# A helical minibinder against the flagellar assembly factor FliW

The target was FliW, a flagellar assembly factor from Spirochaetota, and the binder was a 64-residue miniprotein with three helices.

Target sequence: MNEKTNSFNSARFGKISYSEKQTVFFKDGLLGFENHRNFFVFIQGNDSVFYYLQSLDDPGLVFIISDPRLFVPDYALVVSNQDFEELAIENESDLEHWVIITVPEKLENMTANLQGPVIINKKNRQGKQVISLKDDYTTKYKIIRENQK

Starting binder: MSEEVLEALLEFFAELQERLQKRKGKKPESSIEEVQKGYRELIEILISFAKYPDEGNNISREEE

The two are predicted to dock like this:
């Protein structure tokens, strides 16, 4: 029994196969990309810390996402009740949250947007980028810290 | 990029991979060499993002 797979030609990654379970619908799009609603999430290689959120509406639009708890172990998802309810999350096990990674010219200066997490309900495949209510989260959190050896 | 920066990035990703596995409560299935090879490939992808940015790479609002 095979699950249905689809093929998509990403401008950055070439031909990618994905299943319906990987798709995410963002009713309101993403901040700055409100007209881009259909995406899928994929990984390159095995068990990577970075995933990719590829637009199905624009082959040239892809975001790098990661689990913020890898950088901030006590990262807390603090969102409004309205944002949480719009995703219709019934169980915590259906909830994923991610942050978008920005890659500047110097890779050691990569940042994560802790203030604008991307939340996905895996059960209904709906996603939303929200503004965290936690006021000490920044949009440009450097994930590689200077005191690393 | 210099070899020193590359080594620092590989060490960083190895630390992140360890944190990922601890959060999953599982040991890595891949050897250290396979993990490092995978992150060398990731670093090449990141270099491409940095050199040929698209609209997605700039969305994180570099306003500061």
């Amino acid at each position: 029994m095979n699950e249905k797979t689809n093929s998509f030609n990403s401008a950055r990654f070439g031909k990618i196969s994905y299943s319906e379970k990987q798709t995410v619908f963002f009713k309101d799009g993403l901040l700055g990309f409100e007209n881009h609603r259909n995406f899928f999430v994929f990984i390159q290689g095995n068990d990577s810390v970075f995933y990719y959120l590829q637009s199905l509406d624009d082959p040239g639009l892809v975001f790098i996402i990661s689990d913020p708890r890898l950088f901030v172990p006590d990262y807390a998802l603090v969102v409004s009740n309205q944002d949480f309810e719009e995703l219709a999350i019934e169980n915590e096990s259906d909830l994923e949250h991610w942050v978008i990674i920005t890659v500047p010219e110097k890779l050691e200066n990569m940042t994560a947007n802790l203030q604008g997490p991307v939340i996905i309900n895996k059960k209904n495949r709906q996603g939303k980028q929200v503004i965290s209510l936690k006021d000490d989260y920044t949009t440009k959190y450097k994930i590689i810290r200077e005191n690393q050896k | 990029m210099s070899e020193e920066v590359l080594e620092a990035l590989l060490e960083f990703f190895a630390e992140l991979q360890e944190r990922l596995q601890k959060r999953k409560g599982k040991k890595p299935e891949s050897s250290i060499e396979e993990v490092q090879k995978g992150y060398r490939e990731l670093i090449e992808i990141l270099i491409s993002f940095a050199k040929y940015p698209d609209e997605g790479n700039n969305i994180s609002r570099e306003e500061e």

The site on FliW spanned strands, loops and a short helical segment. It offered nonpolar side chains, including Phe13, Val49, Phe50, Tyr52, Ile64 and Val103, along with charged ones such as Arg12, Asp47, Arg69 and Lys140. All structures here were modelled, and each binding outcome was a prediction drawn from them, not a measurement. Each mutant was made from, and compared with, the best design so far, called the template.

## 1. Tyr52Asn

The loop substitution Tyr52Asn left computed binding about level and was not kept. The binder's tyrosine had hydrogen-bonded through its backbone to target Arg12, whereas asparagine only grazed that residue. The bond appeared dispensable in this template.

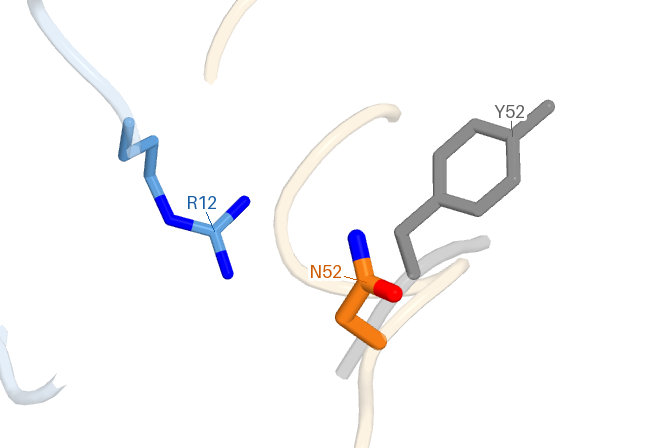
Tyr52Asn beside target Arg12, with the old side chain gray, the new one orange and the target blue. Dashes in these pictures mark polar contacts in a single prediction; only those that persist from model to model count as bonds in the text.

## 2. Asp54Ser

Asp54Ser, in the same loop, scored about the same as the template, which stood. A salt bridge with target Arg12 gave way to a hydrogen bond to the backbone of target Val62. The new bond may have offset both that loss and contacts given up by binder Gln21 and Glu55.

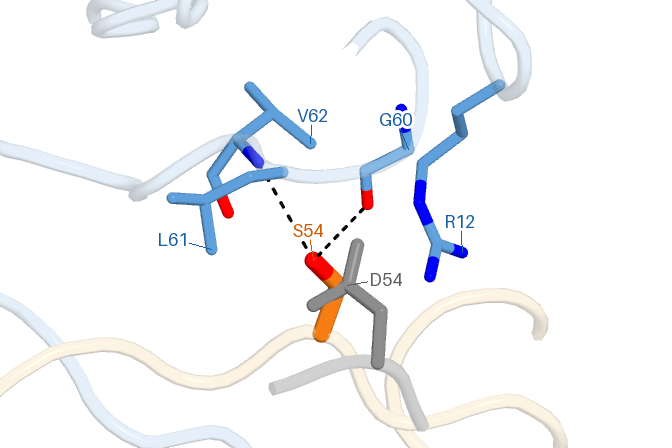
Asp54Ser with target Arg12, Gly60, Leu61 and Val62.

## 3. Val5Glu

With Val5Glu, early in helix 1, computed binding went up, and the mutant became the template. Valine had only brushed target Glu108, and glutamate found no lasting partner. The contacts did not explain the gain.

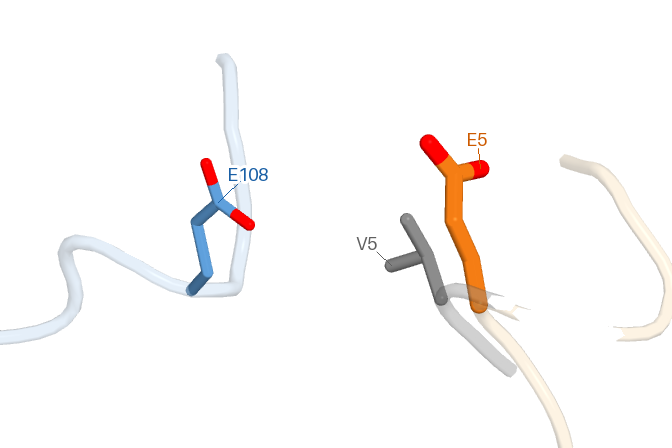
Val5Glu with target Glu108.

## 4. Arg23Tyr and Leu42Val

Arg23Tyr with Leu42Val came out behind in the prediction and was dropped. In helix 1, tyrosine replaced a like-charge approach to target Arg69 with a hydrogen bond. In helix 2, valine still lay against target Phe50. The shorter side chain may have fitted less snugly, but neither substitution was tested alone.

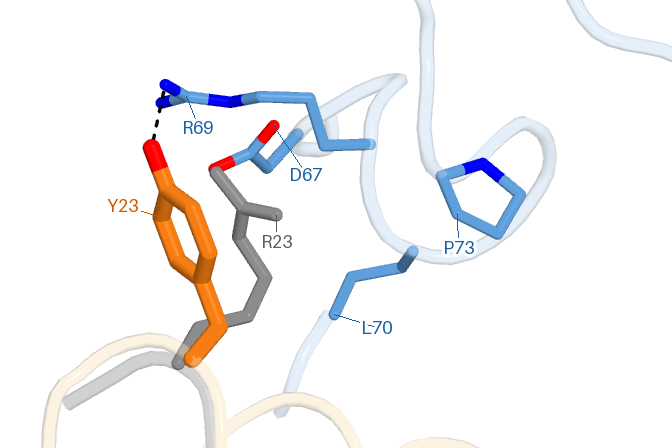
Arg23Tyr with target Asp67, Arg69, Leu70 and Pro73.

## 5. Leu9Phe, Leu16Arg and Ile47Leu

The mutant carrying Leu9Phe, Leu16Arg and Ile47Leu scored far below the template and was discarded. Binder Leu16 had nestled against target Val49, Leu70 and Phe71; arginine reached only Leu70. Binder Leu47 met target Leu107, but the pose shifted, position 9 moved toward target Ile144, and binder Phe12 and Phe13 lost packing. A charge on helix 1's nonpolar face plausibly contributed.

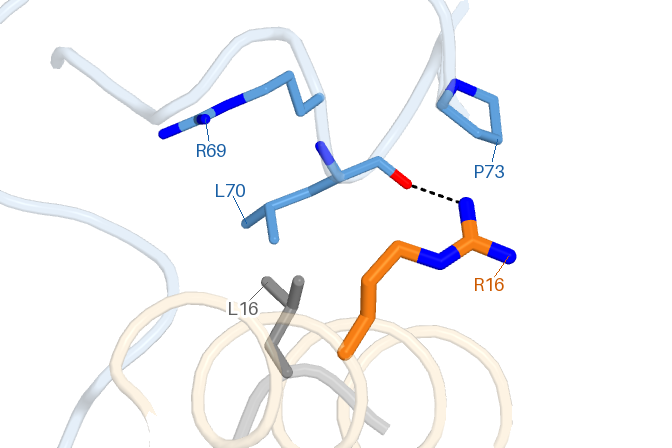
Leu16Arg with target Arg69, Leu70 and Pro73, the old binder overlaid on the new pose.

## 6. Gln17Phe and Asp54Pro

Predicted affinity was lower with Gln17Phe and Asp54Pro, so the template stood. In helix 1, phenylalanine touched target Asp47 but could not replace glutamine's hydrogen bond to it. Proline reached target Phe63, while nearby binder Glu55 and Asn57 lost contacts, perhaps because it constrained the loop.

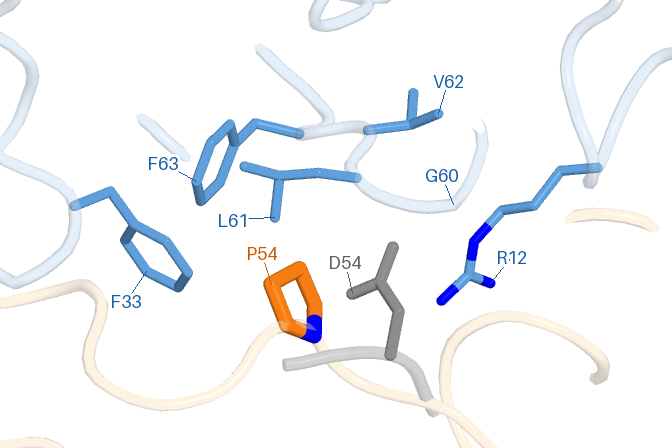
Asp54Pro with target Arg12, Phe33, Val62 and Phe63.

## 7. Leu20Lys and Gly38Asn

Leu20Lys with Gly38Asn gave a better predicted binder, and both were carried forward. In helix 1, lysine preserved leucine's contact with target Val49, adding a salt bridge to target Asp47 and a hydrogen bond to the backbone of target Ser48. Its hydrocarbon stem and charged tip seemed suited to this mixed surface. Binder position 38 made no persistent contact before or after, although replacing glycine may have steadied helix 2.

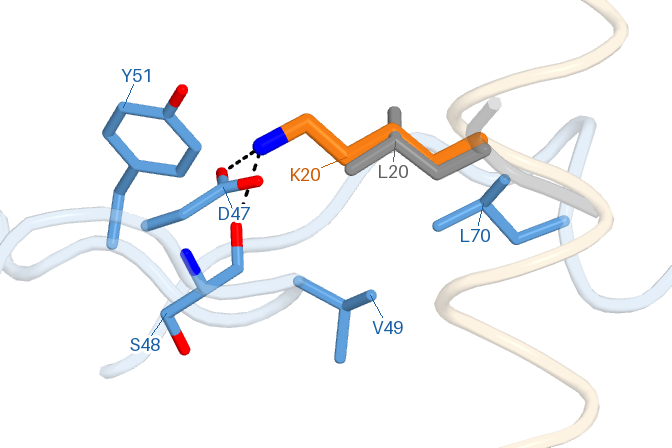
Leu20Lys with target Asp47, Ser48 and Val49.

## 8. Ser48Asp, Asn57Gln and Glu64Gln

Together, Ser48Asp, Asn57Gln and Glu64Gln came out ahead in the prediction and formed the new template. In helix 2, aspartate turned a hydrogen bond with target Arg12 into a salt bridge while keeping the backbone bond. In helix 3, the longer Gln57 bonded to the target backbone at Ile101 as well as Val103. Terminal Gln64 settled against target Lys140, and binder Arg61 gained hydrogen bonds to target Val103 and Lys140. The credit could not be divided among the substitutions.

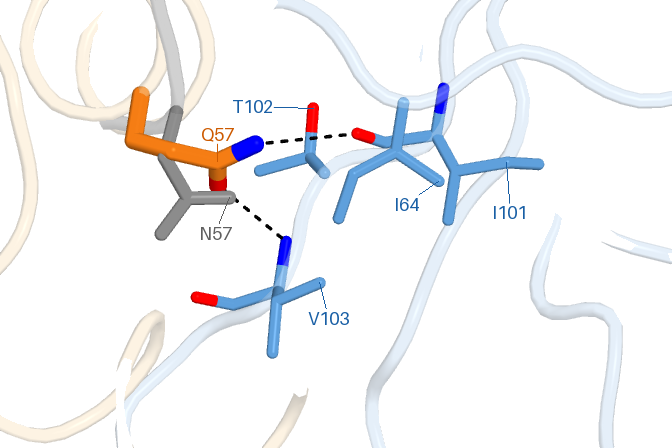
Asn57Gln with target Ile64, Ile101, Thr102 and Val103.

## 9. Ser60Tyr

Ser60Tyr, in helix 3, made little difference to predicted affinity and was not adopted. Tyrosine kept the contact with target Thr102, reached target Ile100 and formed a backbone hydrogen bond to target Lys140. Binder Arg61 lost its own bond to that lysine, suggesting an even trade.

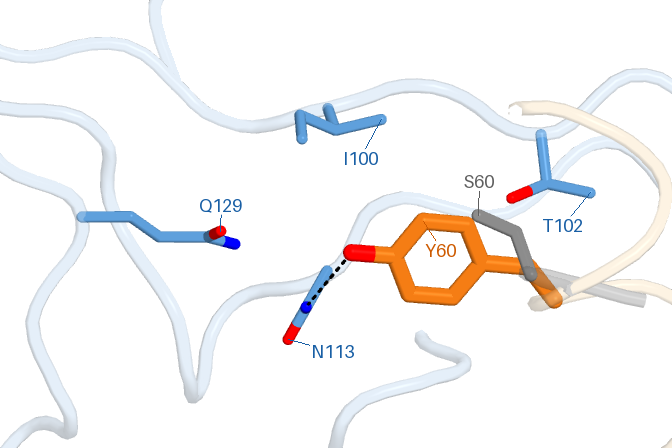
Ser60Tyr with target Ile100, Thr102, Asn113 and Gln129.

## 10. Phe49Asn

With Phe49Asn, in helix 2, computed binding went down sharply, and the template was retained. The binder's ring had sat among target Arg12, Phe13, Tyr52, Val62, Ile64 and Val103. Asparagine engaged only Arg12, and the binder shifted. A small polar amide apparently could not fill this largely nonpolar pocket.

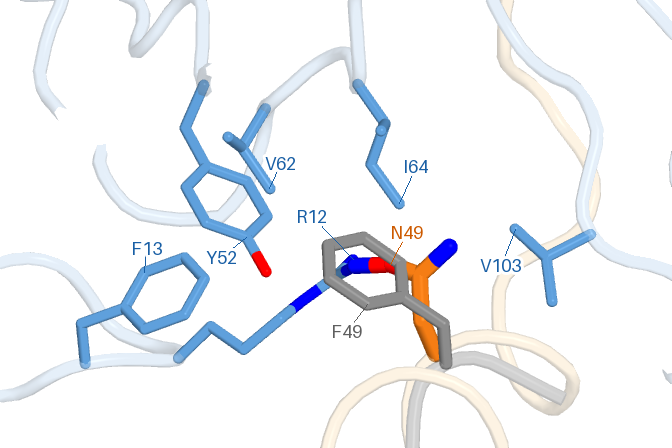
Phe49Asn with target Arg12, Phe13, Tyr52, Val62, Ile64 and Val103.

## 11. Gln17Met, Arg23Ile and Ser60Pro

Gln17Met, Arg23Ile and Ser60Pro produced a much poorer predicted binder, which was set aside. Methionine lay along target Asp47 to Val49 without glutamine's hydrogen bond, while binder Lys20 and Tyr39 lost hold of target Val49. Isoleucine removed the like charge beside target Arg69. Proline exchanged target Thr102 for Lys140 and may have distorted helix 3, though the causes could not be separated.

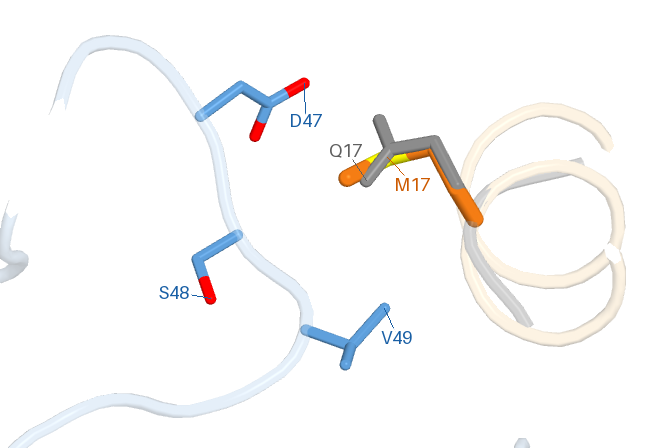
Gln17Met with target Asp47, Ser48 and Val49.

## 12. Phe49His

Phe49His scored below the template and was not kept. Histidine hydrogen-bonded to target Arg12 and still met Val62, Ile64 and Val103, but lost the target's Phe13 and Tyr52 as the pose moved. The penalty was smaller than with asparagine, suggesting that a ring helped and a larger, nonpolar ring helped more.

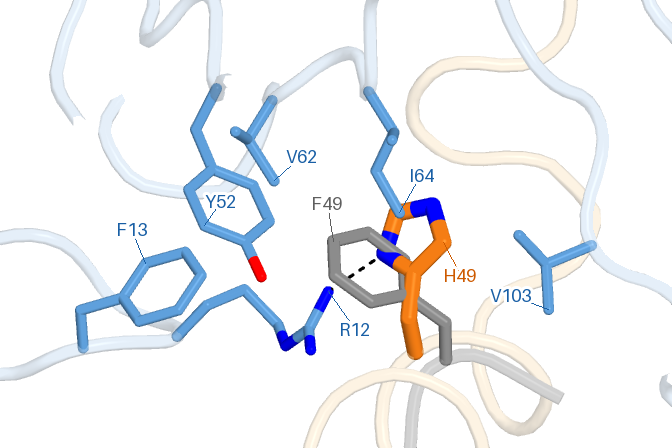
Phe49His with target Arg12, Phe13, Tyr52, Val62, Ile64 and Val103.

## 13. Lys20His and Ile43Tyr

Lys20His with Ile43Tyr came out far behind in the prediction, leaving the template unchanged. Histidine reduced the salt bridge with target Asp47 to a hydrogen bond. In helix 2, tyrosine rested on target Leu107, which isoleucine had scarcely reached, while binder Phe13, Tyr39 and Leu46 lost contacts. Lost charge, added bulk or both could have been responsible.

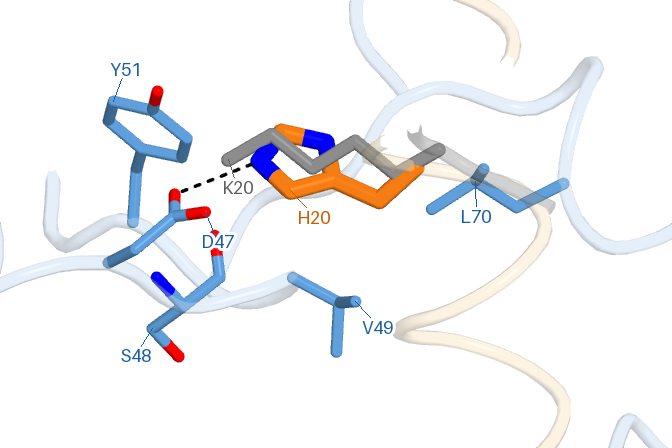
Lys20His with target Asp47, Ser48, Val49 and Leu70.

## 14. Phe13Met, Tyr39Asp and Asp54Tyr

Predicted affinity was far lower with Phe13Met, Tyr39Asp and Asp54Tyr, and none was retained. Binder Phe13 had covered target Val49 and Phe50, and binder Tyr39 had touched that valine and bonded to its backbone. Neither replacement held a contact. Binder position 54 also lost the bond it made in this template to the backbone of target Val62. Removing aromatic packing probably contributed to the accompanying shift in pose.

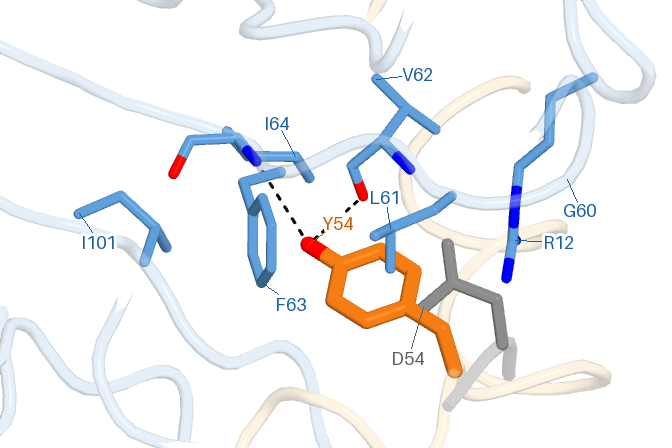
Asp54Tyr with target Arg12, Gly60, Val62 and Phe63.

## 15. Arg23Phe and Leu46Gln

The pair Arg23Phe and Leu46Gln scored far below the template and was rejected. The complex could not be modelled reliably, so the new contacts were unknown. Binder Arg23 had adjoined target Arg69, while Leu46, in helix 2, had fitted among target Phe50, Val103, Leu107 and Met110. A polar amide in that hydrophobic cluster was the likelier, though unproven, cause.

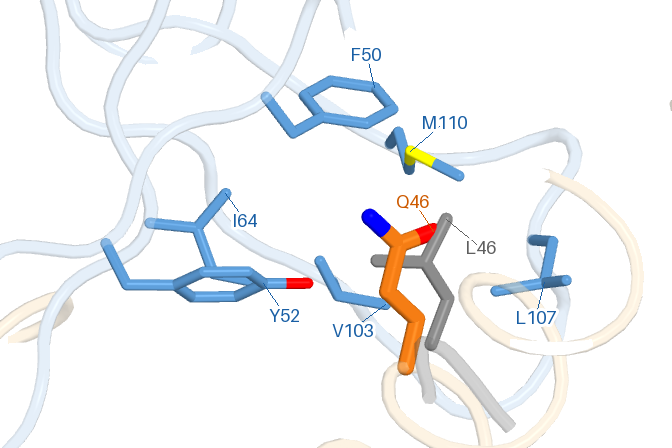
Leu46Gln with target Phe50, Val103, Leu107 and Met110.

## 16. Tyr52Leu

Tyr52Leu made a poorer predicted binder, so tyrosine stayed. Leucine touched target Arg12 without the former backbone hydrogen bond, and binder Asp48 lost its salt bridge and backbone bond to that arginine. Asparagine had been tolerated here before Asp48 was introduced, so the difference may have reflected either the side chain or the changed template.

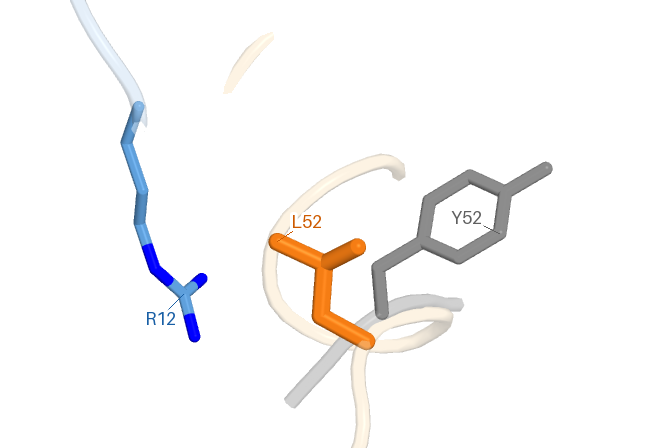
Tyr52Leu with target Arg12.

## 17. Phe13Leu, Ile45Val and Glu63Val

Computed binding went down with Phe13Leu, Ile45Val and Glu63Val, and the template stood. Leucine only skimmed target Val49 and Phe50, where the ring had packed. Binder Val45, in helix 2, kept target Phe13 and Tyr52 but lost Gln44, and binder position 63 lost its backbone bond to target Lys140. The smaller side chains may together have loosened the fit.

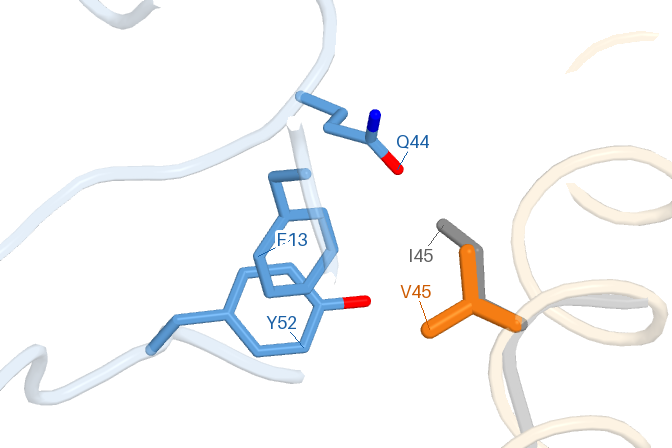
Ile45Val with target Phe13, Gln44 and Tyr52.

## 18. Phe12Val, Asp48Asn and Ala50Ile

The combination of Phe12Val, Asp48Asn and Ala50Ile fell far behind in the prediction and was dropped. In helix 1, valine kept target Ile144 but lost Ile143. Asparagine still hydrogen-bonded to target Arg12 but lacked the charge for a salt bridge. Isoleucine extended beyond target Glu105 to Val103 and Leu107, yet binder Phe13, Lys20 and Tyr39 all lost interactions with target Val49. The added packing apparently could not compensate.

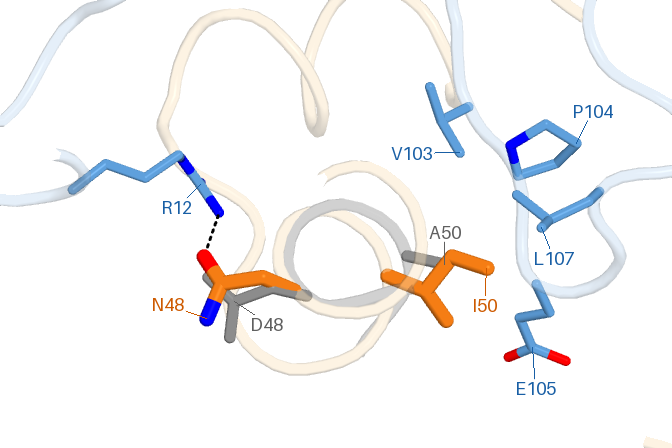
Ala50Ile and Asp48Asn with target Arg12, Val103, Glu105 and Leu107.

## 19. Arg19Phe, Asp48Tyr and Glu62Asp

With Arg19Phe, Asp48Tyr and Glu62Asp, predicted affinity was lower, and the template was kept. In helix 1, phenylalanine reached target Pro73 but gave up arginine's hydrogen bond to the backbone of target Leu70. Tyrosine leaned on target Arg12 without the salt bridge or backbone bond, and binder position 62 lost a marginal contact with target Lys140. Aromatic packing seemed a poor exchange for these polar bonds.

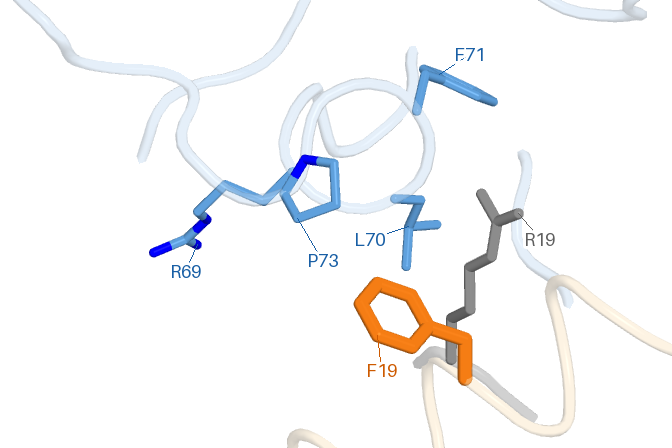
Arg19Phe with target Arg69, Leu70, Phe71 and Pro73.

## The resulting design

The best design was mutant 8, a far better predicted binder than the start. It carried Val5Glu, Leu20Lys, Gly38Asn, Ser48Asp, Asn57Gln and Glu64Gln.

Final binder: MSEEELEALLEFFAELQERKQKRKGKKPESSIEEVQKNYRELIEILIDFAKYPDEGQNISREEQ

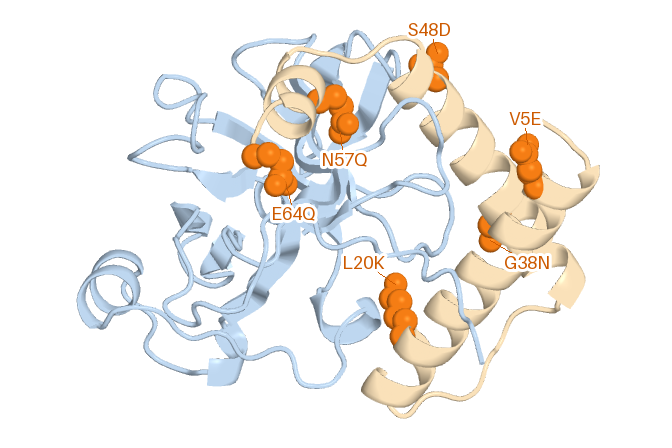
The final complex, with the target pale blue, the binder pale orange and the side chains that differ from the start as orange spheres.

## What FliW asked of a binder

The predictions favored a nonpolar core on helices 1 and 2. The clearest case was binder Phe49, where single substitutions ranked phenylalanine above histidine and far above asparagine. Combined mutants suggested, less directly, keeping aliphatic side chains at binder Leu16, Leu42, Ile45 and Leu46, and aromatic ones at Phe12, Phe13 and Tyr39. Lost contact with target Val49 recurred among the largest predicted declines.

Around that core, the predictions favored complementary polar groups: binder Lys20 and Gln17 facing target Asp47, binder Asp48 facing target Arg12, and binder Arg19 and Gln57 bonding to the target backbone. These preferences also came from combined substitutions.

The changes to avoid, by the same predictions, were polar or smaller side chains in the core, proline in helix 3, and nonpolar replacements that disrupted the bonds around target Arg12 and Asp47.